# A minibinder against a DUF2917 domain: pairing with a β-strand

An arginine stands on the β-strand by which this target, a DUF2917 domain-containing protein from Betaproteobacteria, met its binder. It offers a partner backbone hydrogen bonds, a long aliphatic stem and a positive charge, all in a single residue. The binder was an 81-residue miniprotein. All structures and effects described here came from computation, and none from experiment.

Target sequence: MEDRNMVPILQAVNAVPLHISLRRRETLLVRGSGRVCCEAGEVWLTESGSSGDNILVAGDGWSLRPGIEVVLSTLAGARLSICSRPEAAV

Starting binder: MSKHRRKRYRIKINIFRKKGKPSARILVEVLDENGNVIESFGDYEPEPPLLEVELIVDEEDAEDKLREIKKNVEEALKALA

Folding the sequences together gives this model.
Amino acid sequence: MEDRNMVPILQAVNAVPLHISLRRRETLLVRGSGRVCCEAGEVWLTESGSSGDNILVAGDGWSLRPGIEVVLSTLAGARLSICSRPEAAV
Amino acid sequence: MSKHRRKRYRIKINIFRKKGKPSARILVEVLDENGNVIESFGDYEPEPPLLEVELIVDEEDAEDKLREIKKNVEEALKALA
């Protein structure tokens, strides 16, 4: 029997976001399949192994890639939502 | 001096599926000034995580942040049920 049998695709893509507030001087690390969205404020995002910083403001998102860790920080505070997405199951 | 060494807390949140249902585990690690883990609280889950989230906060902020995280994780899991 398969791990998910006939798991509906809707369940696989309907993960409810985990909301996290980020203060200055706090560091957030995220790994996995999914998406990070900035809901308020401004975050600086760096992928491990990459040379550049990326800036997300309210409404911006970033798609996570398997095996790539991202580091997020903020100078003045931010609110984020992080949701999972199955990378290979669908 | 009010306290000894400055400590930081690393709050690890793992989102995973257990028997097809979304689940979460929270592990808290206490770090010394050099970043070494000196204490840990919570459970390790062997299931592969869908999402791993780590937050490092100052000791003074840890209790409030954990309360916020627990609430938001509970809300997220409840919505998935």
């Amino acid at each position: 029997m398969e791990d998910r049998n006939m798991v509906p695709i809707l369940q696989a893509v309907n993960a409810v976001p985990l909301h996290i507030s980020l203060r200055r001087r706090e560091t957030l690390l995220v790994r996995g399949s999914g998406r990070v969205c900035c809901e308020a404020g401004e975050v600086w995002l760096t992928e491990s192994g990459s040379s550049g910083d990326n800036i997300l403001v309210a409404g911006d998102g970033w798609s996570l890639r398997p095996g790539i860790e991202v580091v997020l920080s903020t100078l003045a505070g931010a609110r984020l939502s992080i949701c999972s997405r199955p990378e290979a199951a669908v | 001096m009010s306290k000894h060494r400055r400590k930081r807390y690393r709050i690890k949140i793992n989102i995973f599926r257990k028997k097809g249902k979304p689940s979460a585990r929270i592990l808290v690690e206490v770090l010394d000034e050099n970043g070494n883990v000196i204490e840990s609280f919570g459970d390790y889950e062997p299931e592969p995580p869908l999402l791993e989230v780590e937050l490092i906060v100052d000791e003074e902020d840890a209790e409030d942040k954990l309360r916020e995280i627990k609430k938001n994780v509970e809300e997220a899991l409840k919505a998935l049920a």

In the starting model, the binder's fourth strand ran alongside the target's strand, with E52, E54 and I56 bonded backbone to backbone with target R31, L29 and T27. Binder L51, V53 and L55 lay against a hydrophobic patch formed by target L28, V30 and I82. The binder's helix followed a second stretch of the target, from A15 to R23. Each variant was made from the best design up to that point, called the reference, and compared with it.

## V57A+E68Q

Binder V57, on the fourth strand, rested against target E26, while E68, on the helix, was hydrogen-bonded to the side chain and backbone of target S21. Put simply, V57A+E68Q was predicted to make the binder stick far less tightly. No reliable pose emerged, so the new contacts could not be read. Shortening the valine may have loosened the end of the strand, but the two substitutions could not be separated. The starting design remained the reference.

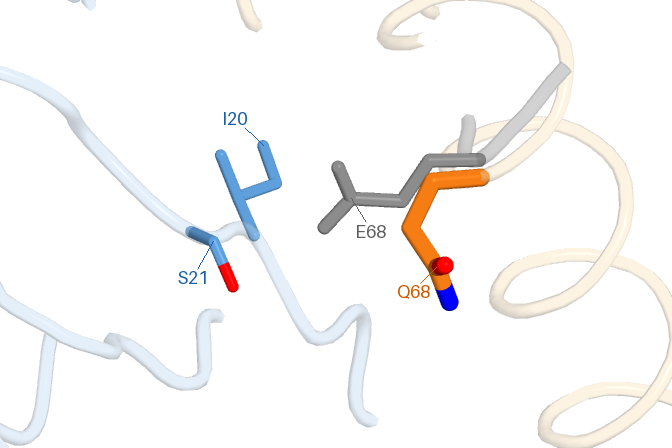
E68Q beside target I20 and S21, with the old side chain in gray, the new one in orange and target residues in blue. Here and below, any dashes link polar atoms that lie close in one sampled model; the discussion ignores those that don't recur across predictions.

## P49A

Binder P49 lay in the loop leading into the fourth strand and made no lasting contact with the target. With P49A, the binder was expected to bind more tightly. The alanine did not engage the target either, and binder E52 stopped resting against target R31, so the contacts did not explain the gain. Removing the proline ring may have let the backbone enter the strand more comfortably. This variant became the reference.

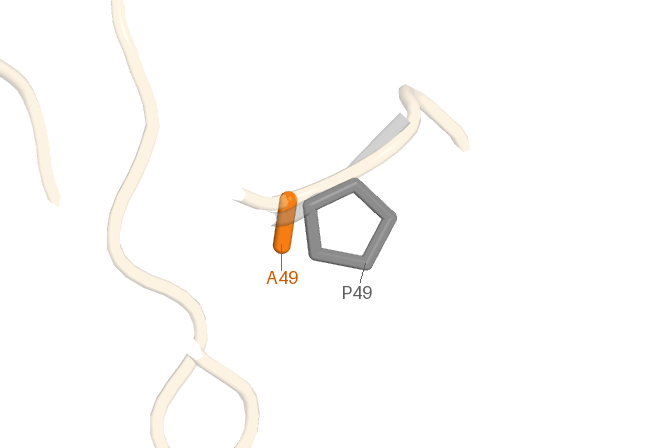
The P49A substitution, with no target residue near enough to be drawn.

## Y9R+D64E

Neither Y9, on the binder's first strand, nor D64, on its helix, had a steady partner on the target. Set against the reference, Y9R+D64E was a stronger binder in the model. R9 remained out of contact, but E64 formed a salt bridge with target R23. Binder D61 gave up its own bridge to that arginine, and E68 lost its bond to the target S21 backbone.

Glutamate reaches one methylene farther than aspartate and generally suits a helix better, which may have helped, although a contribution from R9 could not be excluded. Both substitutions joined P49A in the new reference.

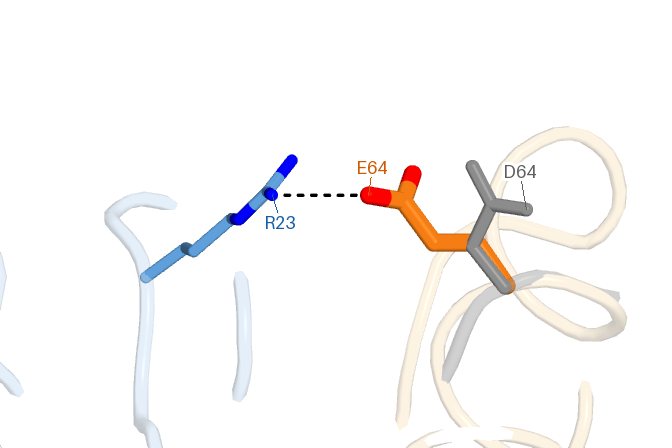
D64E and target R23.

## E52Q+A76T

In the reference, binder E52 paired with the backbone of target R31, lay along its side chain and formed a salt bridge with it. A76, on the helix, only grazed target V16 and P17. Together, E52Q+A76T left predicted binding about the same. Q52 kept only the backbone pairing, while T76 leaned on V16 and hydrogen-bonded to the P17 backbone. Either gain and loss cancelled or neither mattered much, and the reference stood.

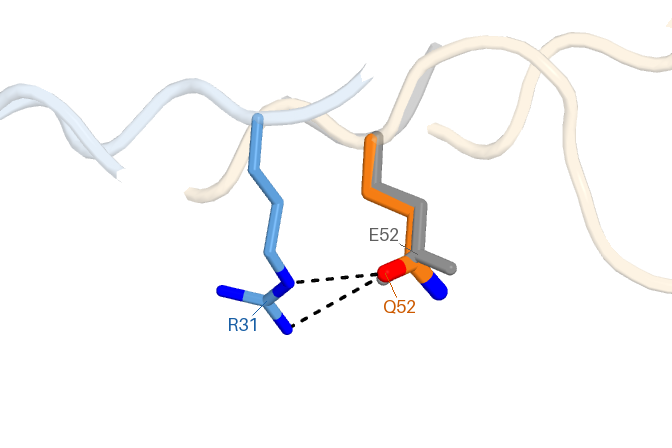
E52Q and target R31.

## R8Y

R8, on the binder's first strand, donated a hydrogen bond to the backbone of target R25. The model estimated that R8Y diminished binding. Tyrosine found no steady contact, although binder D61 regained its salt bridge with target R23. The missing hydrogen bond was not necessarily the cause, since a rigid aromatic ring might simply have fitted poorly beside this charged loop. The substitution was dropped.

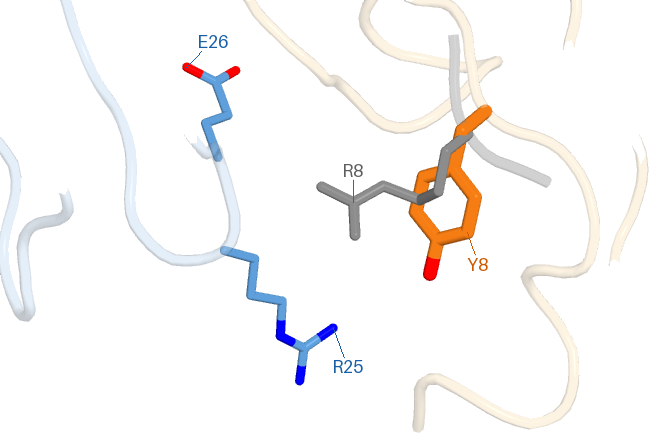
R8Y near target R25 and E26.

## L55I

Binder L55, on the fourth strand, lay against target L28. In short, L55I was predicted to leave the binder sticking as before. Isoleucine kept the L28 contact and also reached target L22. The patch appeared to accept either aliphatic shape, with no evident reward for the added contact, and leucine was retained.

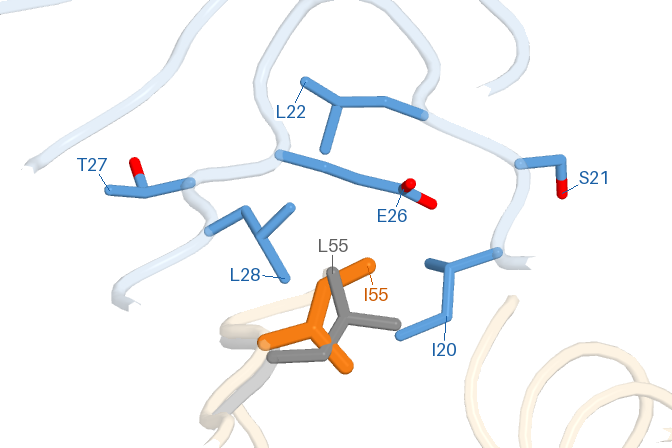
L55I among target residues including L22, T27 and L28.

## L50S+L51D

At the start of the binder's fourth strand, L50 paired with the backbone of target S33 and touched S33 and S84. L51 nestled among target V30, G32, I82 and S84. With L50S+L51D, the binder was expected to bind about as tightly.

S50 preserved the backbone pairing. D51 still touched I82 and hydrogen-bonded to the backbone of S33 and G34, while binder R17 came to rest on target S84. Backbone amides are good partners for a carboxylate, so polar bonds may have compensated for the lost hydrophobic packing. The reference kept both leucines.

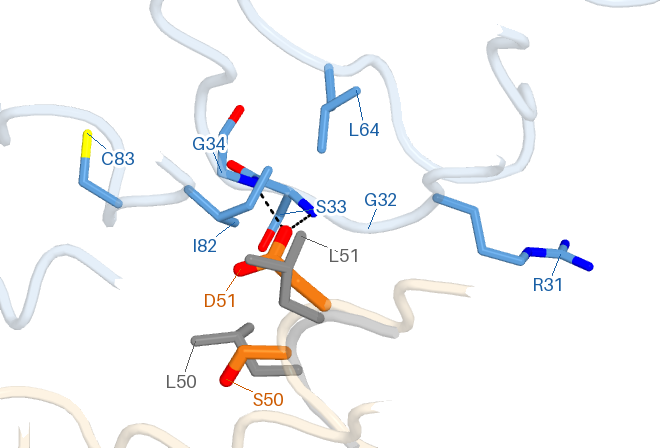
L50S+L51D with target residues including G32, S33, G34 and I82.

## K21Y+E52N

Binder K21 sat in a loop with no regular target contact, and E52 held target R31 by backbone pairing, packing and charge. Compared with the reference, K21Y+E52N was computed to be an equivalent binder. Y21 merely brushed target N14, and N52 kept the pairing and packing without the salt bridge. This suggested that the charge was dispensable. Neither substitution was carried forward.

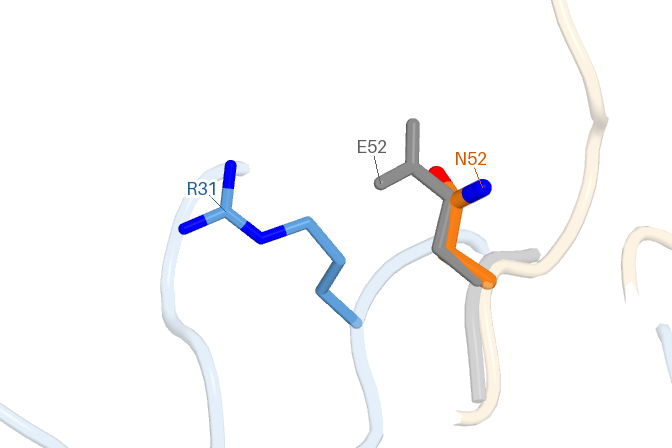
E52N and target R31.

## E54I

Binder E54, in the middle of the fourth strand, paired with the backbone of target L29 and lay against its side chain. E54I made no appreciable difference to predicted binding. Isoleucine preserved both interactions. Elsewhere, binder D61 regained its bridge to target R23, while binder L51 and V53 lost touch with target G32 and V30, respectively. A hydrophobic neighbour should suit L29, but the glutamate's methylenes may already have served that purpose. E54 stayed.

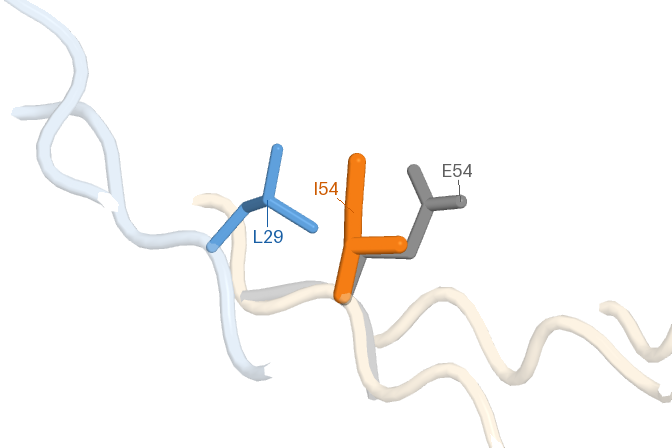
E54I and target L29.

## L50M

Binder L50 was backbone-bonded to target S33 and rested on S33 and S84. The model estimated that L50M did not change binding. Methionine kept the backbone bond and the S84 contact, and binder K65 no longer sat close to the like charge of target R23. Small polar serines probably had little reason to prefer one hydrophobic side chain over another. The reference was unchanged.

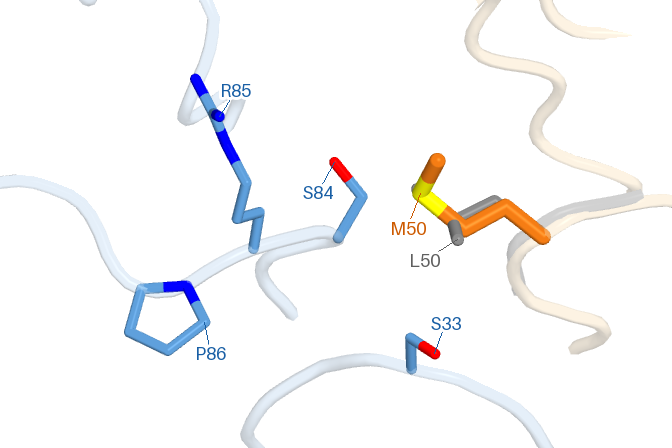
L50M beside target S33, S84, R85 and P86.

## E52Q

This variant altered only binder E52, the backbone and salt-bridge partner of target R31. Put simply, the binder was predicted to stick just as before. Q52 again kept only the backbone pairing, and binder I56 gained contact with target T27. The exposed salt bridge was apparently worth little, and the result implied that A76T had added little earlier. The glutamate was retained.

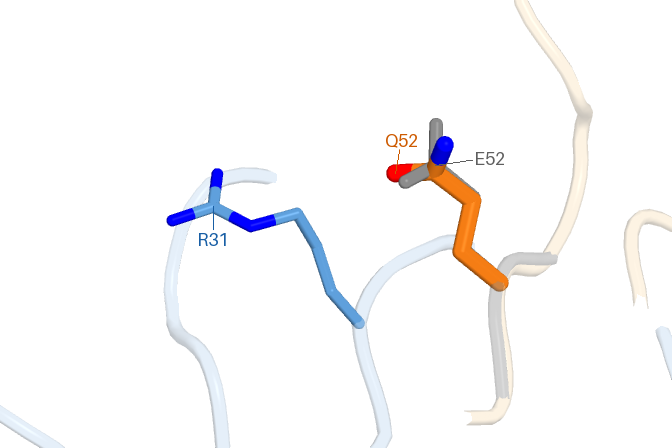
The single substitution E52Q opposite target R31.

## E52K

Here the acidic binder residue paired with target R31 was replaced by a basic one. With E52K, the binder was expected to bind just as tightly. The backbone pairing survived, while the packing and salt bridge disappeared. A flexible lysine could presumably turn away from the arginine into solvent, so the main chain seemed to be what mattered at this position. The reference stood.

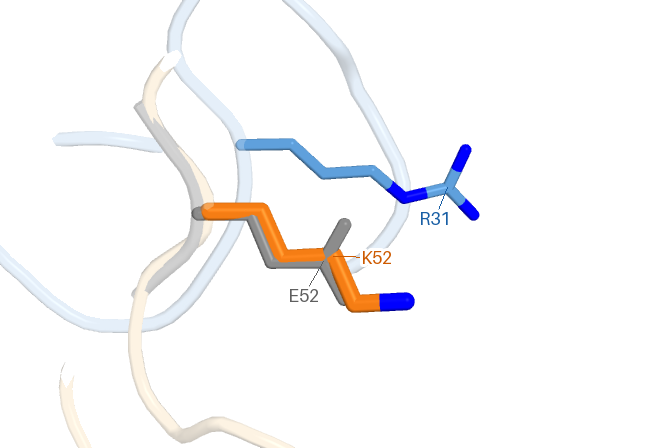
E52K and target R31.

## R17S

R17, in a binder loop, leaned against target N14. The R17S variant, set against the reference, was an equivalent binder by prediction. The short serine made no steady contact, which suggested that this peripheral touch had contributed little. It was not adopted.

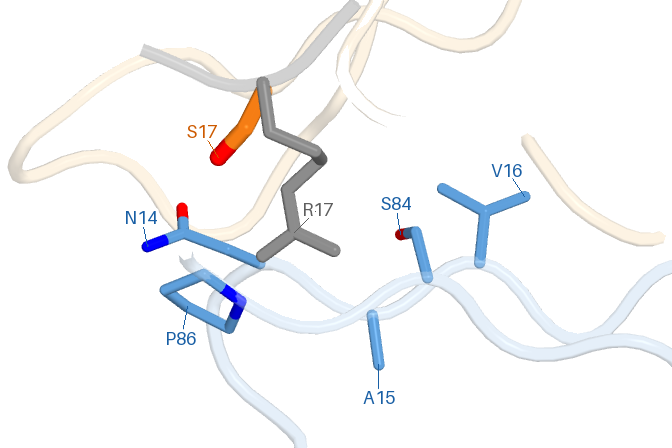
R17S near target N14, A15, V16, S84 and P86.

## L50P

Binder L50 began the strand pairing at target S33 and also touched S84. As for L50P, it did not alter computed binding. Proline kept the backbone bond but lost the side-chain packing, and binder L51 slipped off target I82. Since proline has no amide hydrogen, the bond presumably used its carbonyl, which would explain how a usual strand breaker was tolerated here. Leucine remained.

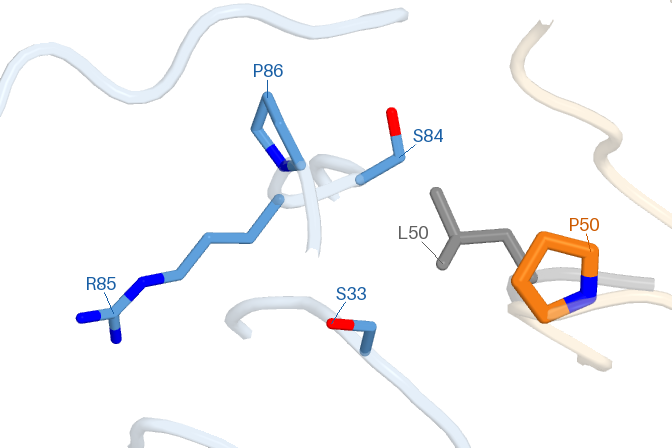
L50P beside target S33, S84, R85 and P86.

## L51S+K65Y

Binder L51 sat among target V30, G32, I82 and S84. K65, on the helix, hydrogen-bonded to the side chain and backbone of target S21 and formed a salt bridge with E26, close to the like charge of R23. The model estimated that L51S+K65Y greatly diminished binding. It yielded no trustworthy pose from which to read contacts. Disturbing strand and helix together may have been too much, though neither substitution could be blamed individually. The variant was discarded.

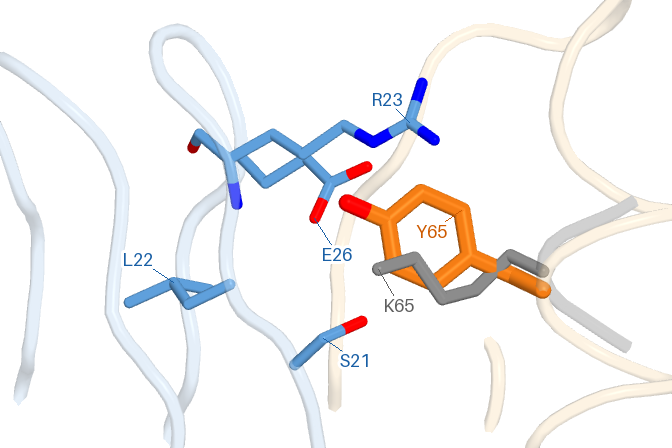
K65Y, with the variant laid onto the earlier design's pose, near target S21, L22, R23 and E26.

## K65Y+E68N

On the binder's helix, K65 linked target S21 and E26, and E68 also hydrogen-bonded to S21. In short, K65Y+E68N was predicted to make the binder stick less tightly. Y65 bonded to the S21 backbone and to E26, against which it also packed, but the salt bridge was gone and N68 had no steady partner. Binder N72 lost its bond to the target H19 backbone and binder L51 left target I82, while binder I26 and D61 gained contacts with target V16 and R23, respectively.

A neutral ring was probably a poor replacement for a flexible cation in this polar niche, although E68N may have shared the cost. The reference was kept.

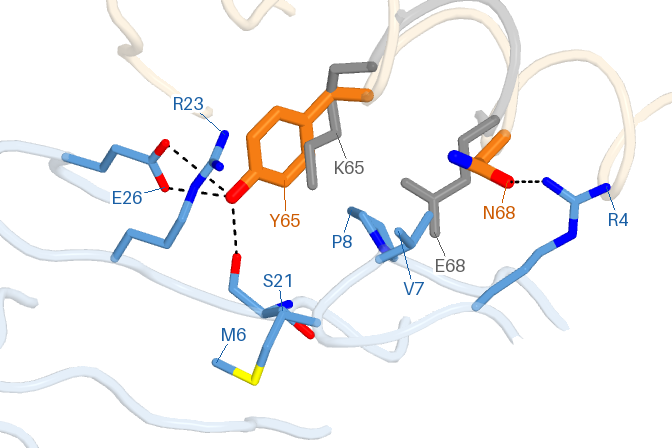
K65Y+E68N, with the old binder laid onto the new pose, among target residues including S21, R23 and E26.

## D58Q

Binder D58, at the end of the fourth strand, made only glancing contact with target R25. With D58Q, the binder was expected to bind about as tightly. Glutamine was just as marginal a neighbour. Binder I56 gained contact with target T27, and binder R8 lost its bond to the R25 backbone. The aspartate's charge seemed to have counted for little, and the substitution was not kept.

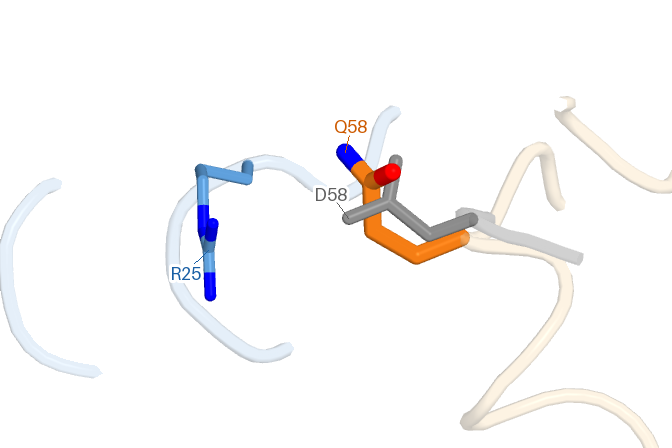
D58Q and target R25.

## E68L

Binder E68 hydrogen-bonded from the helix to target S21. Against the reference, E68L was modelled as an equivalent binder. Leucine made no lasting contact, and binder K65 lost its bond to the S21 side chain. Those bonds therefore appeared dispensable. This cast suspicion on V57A and K65Y in the earlier pairs, without proof, since glutamine or asparagine at position 68 could behave differently from leucine. The reference stood.

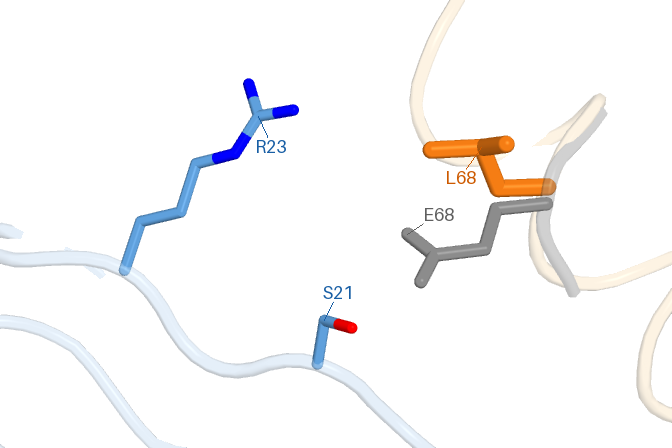
E68L near target S21 and R23.

## R8N

Binder R8 reached from the first strand to the backbone of target R25. R8N left predicted binding essentially unchanged. Asparagine had no steady contact, and binder I56 settled against target T27. Because tyrosine and asparagine both forfeited the same hydrogen bond, the penalty for R8Y more likely arose from the ring itself. The arginine was retained.

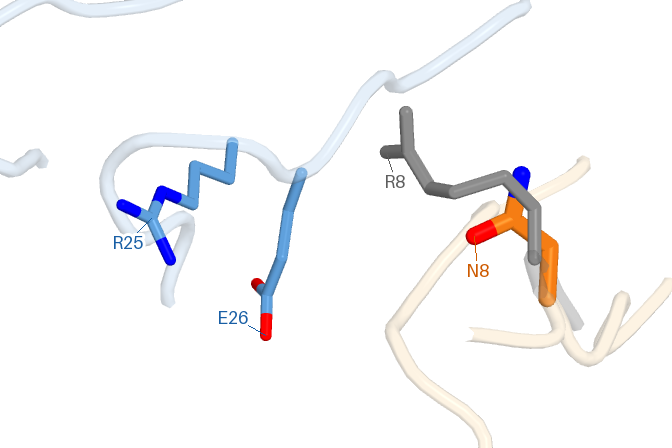
R8N near target R25 and E26.

## The final design

The best design carried Y9R+P49A+D64E. It had a confidently modelled interface and was predicted to bind far better than the starting design.

Final binder: MSKHRRKRRRIKINIFRKKGKPSARILVEVLDENGNVIESFGDYEPEPALLEVELIVDEEDAEEKLREIKKNVEEALKALA

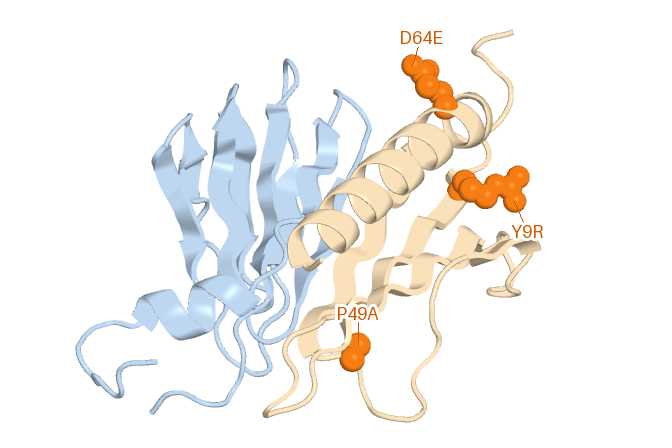
The final complex, with the target in pale blue, the binder in pale orange and the side chains that differ from the start as orange spheres.

## What this target wants from a binder

The predictions favored a binder strand whose positions 50, 52, 54 and 56 paired with the backbone of target S33, R31, L29 and T27. Side chains were negotiable at 50, 52 and 54, even opposite R31, and alanine was preferred to proline just before the strand. Aliphatic residues at binder positions 51, 53 and 55 covered target L28, V30 and I82, although aspartate at 51, tested with L50S, was tolerated where it could reach backbone partners.

On the helix, the favored arrangement matched charges: glutamate at binder position 64 for target R23, introduced together with Y9R, and lysine at 65 for target E26 and the S21 backbone. Binder positions 17, 58 and 68 appeared more forgiving. The predictions argued against tyrosine at binder position 8. They also advised caution over replacing K65 with tyrosine or shortening V57, though both were tested only alongside other substitutions.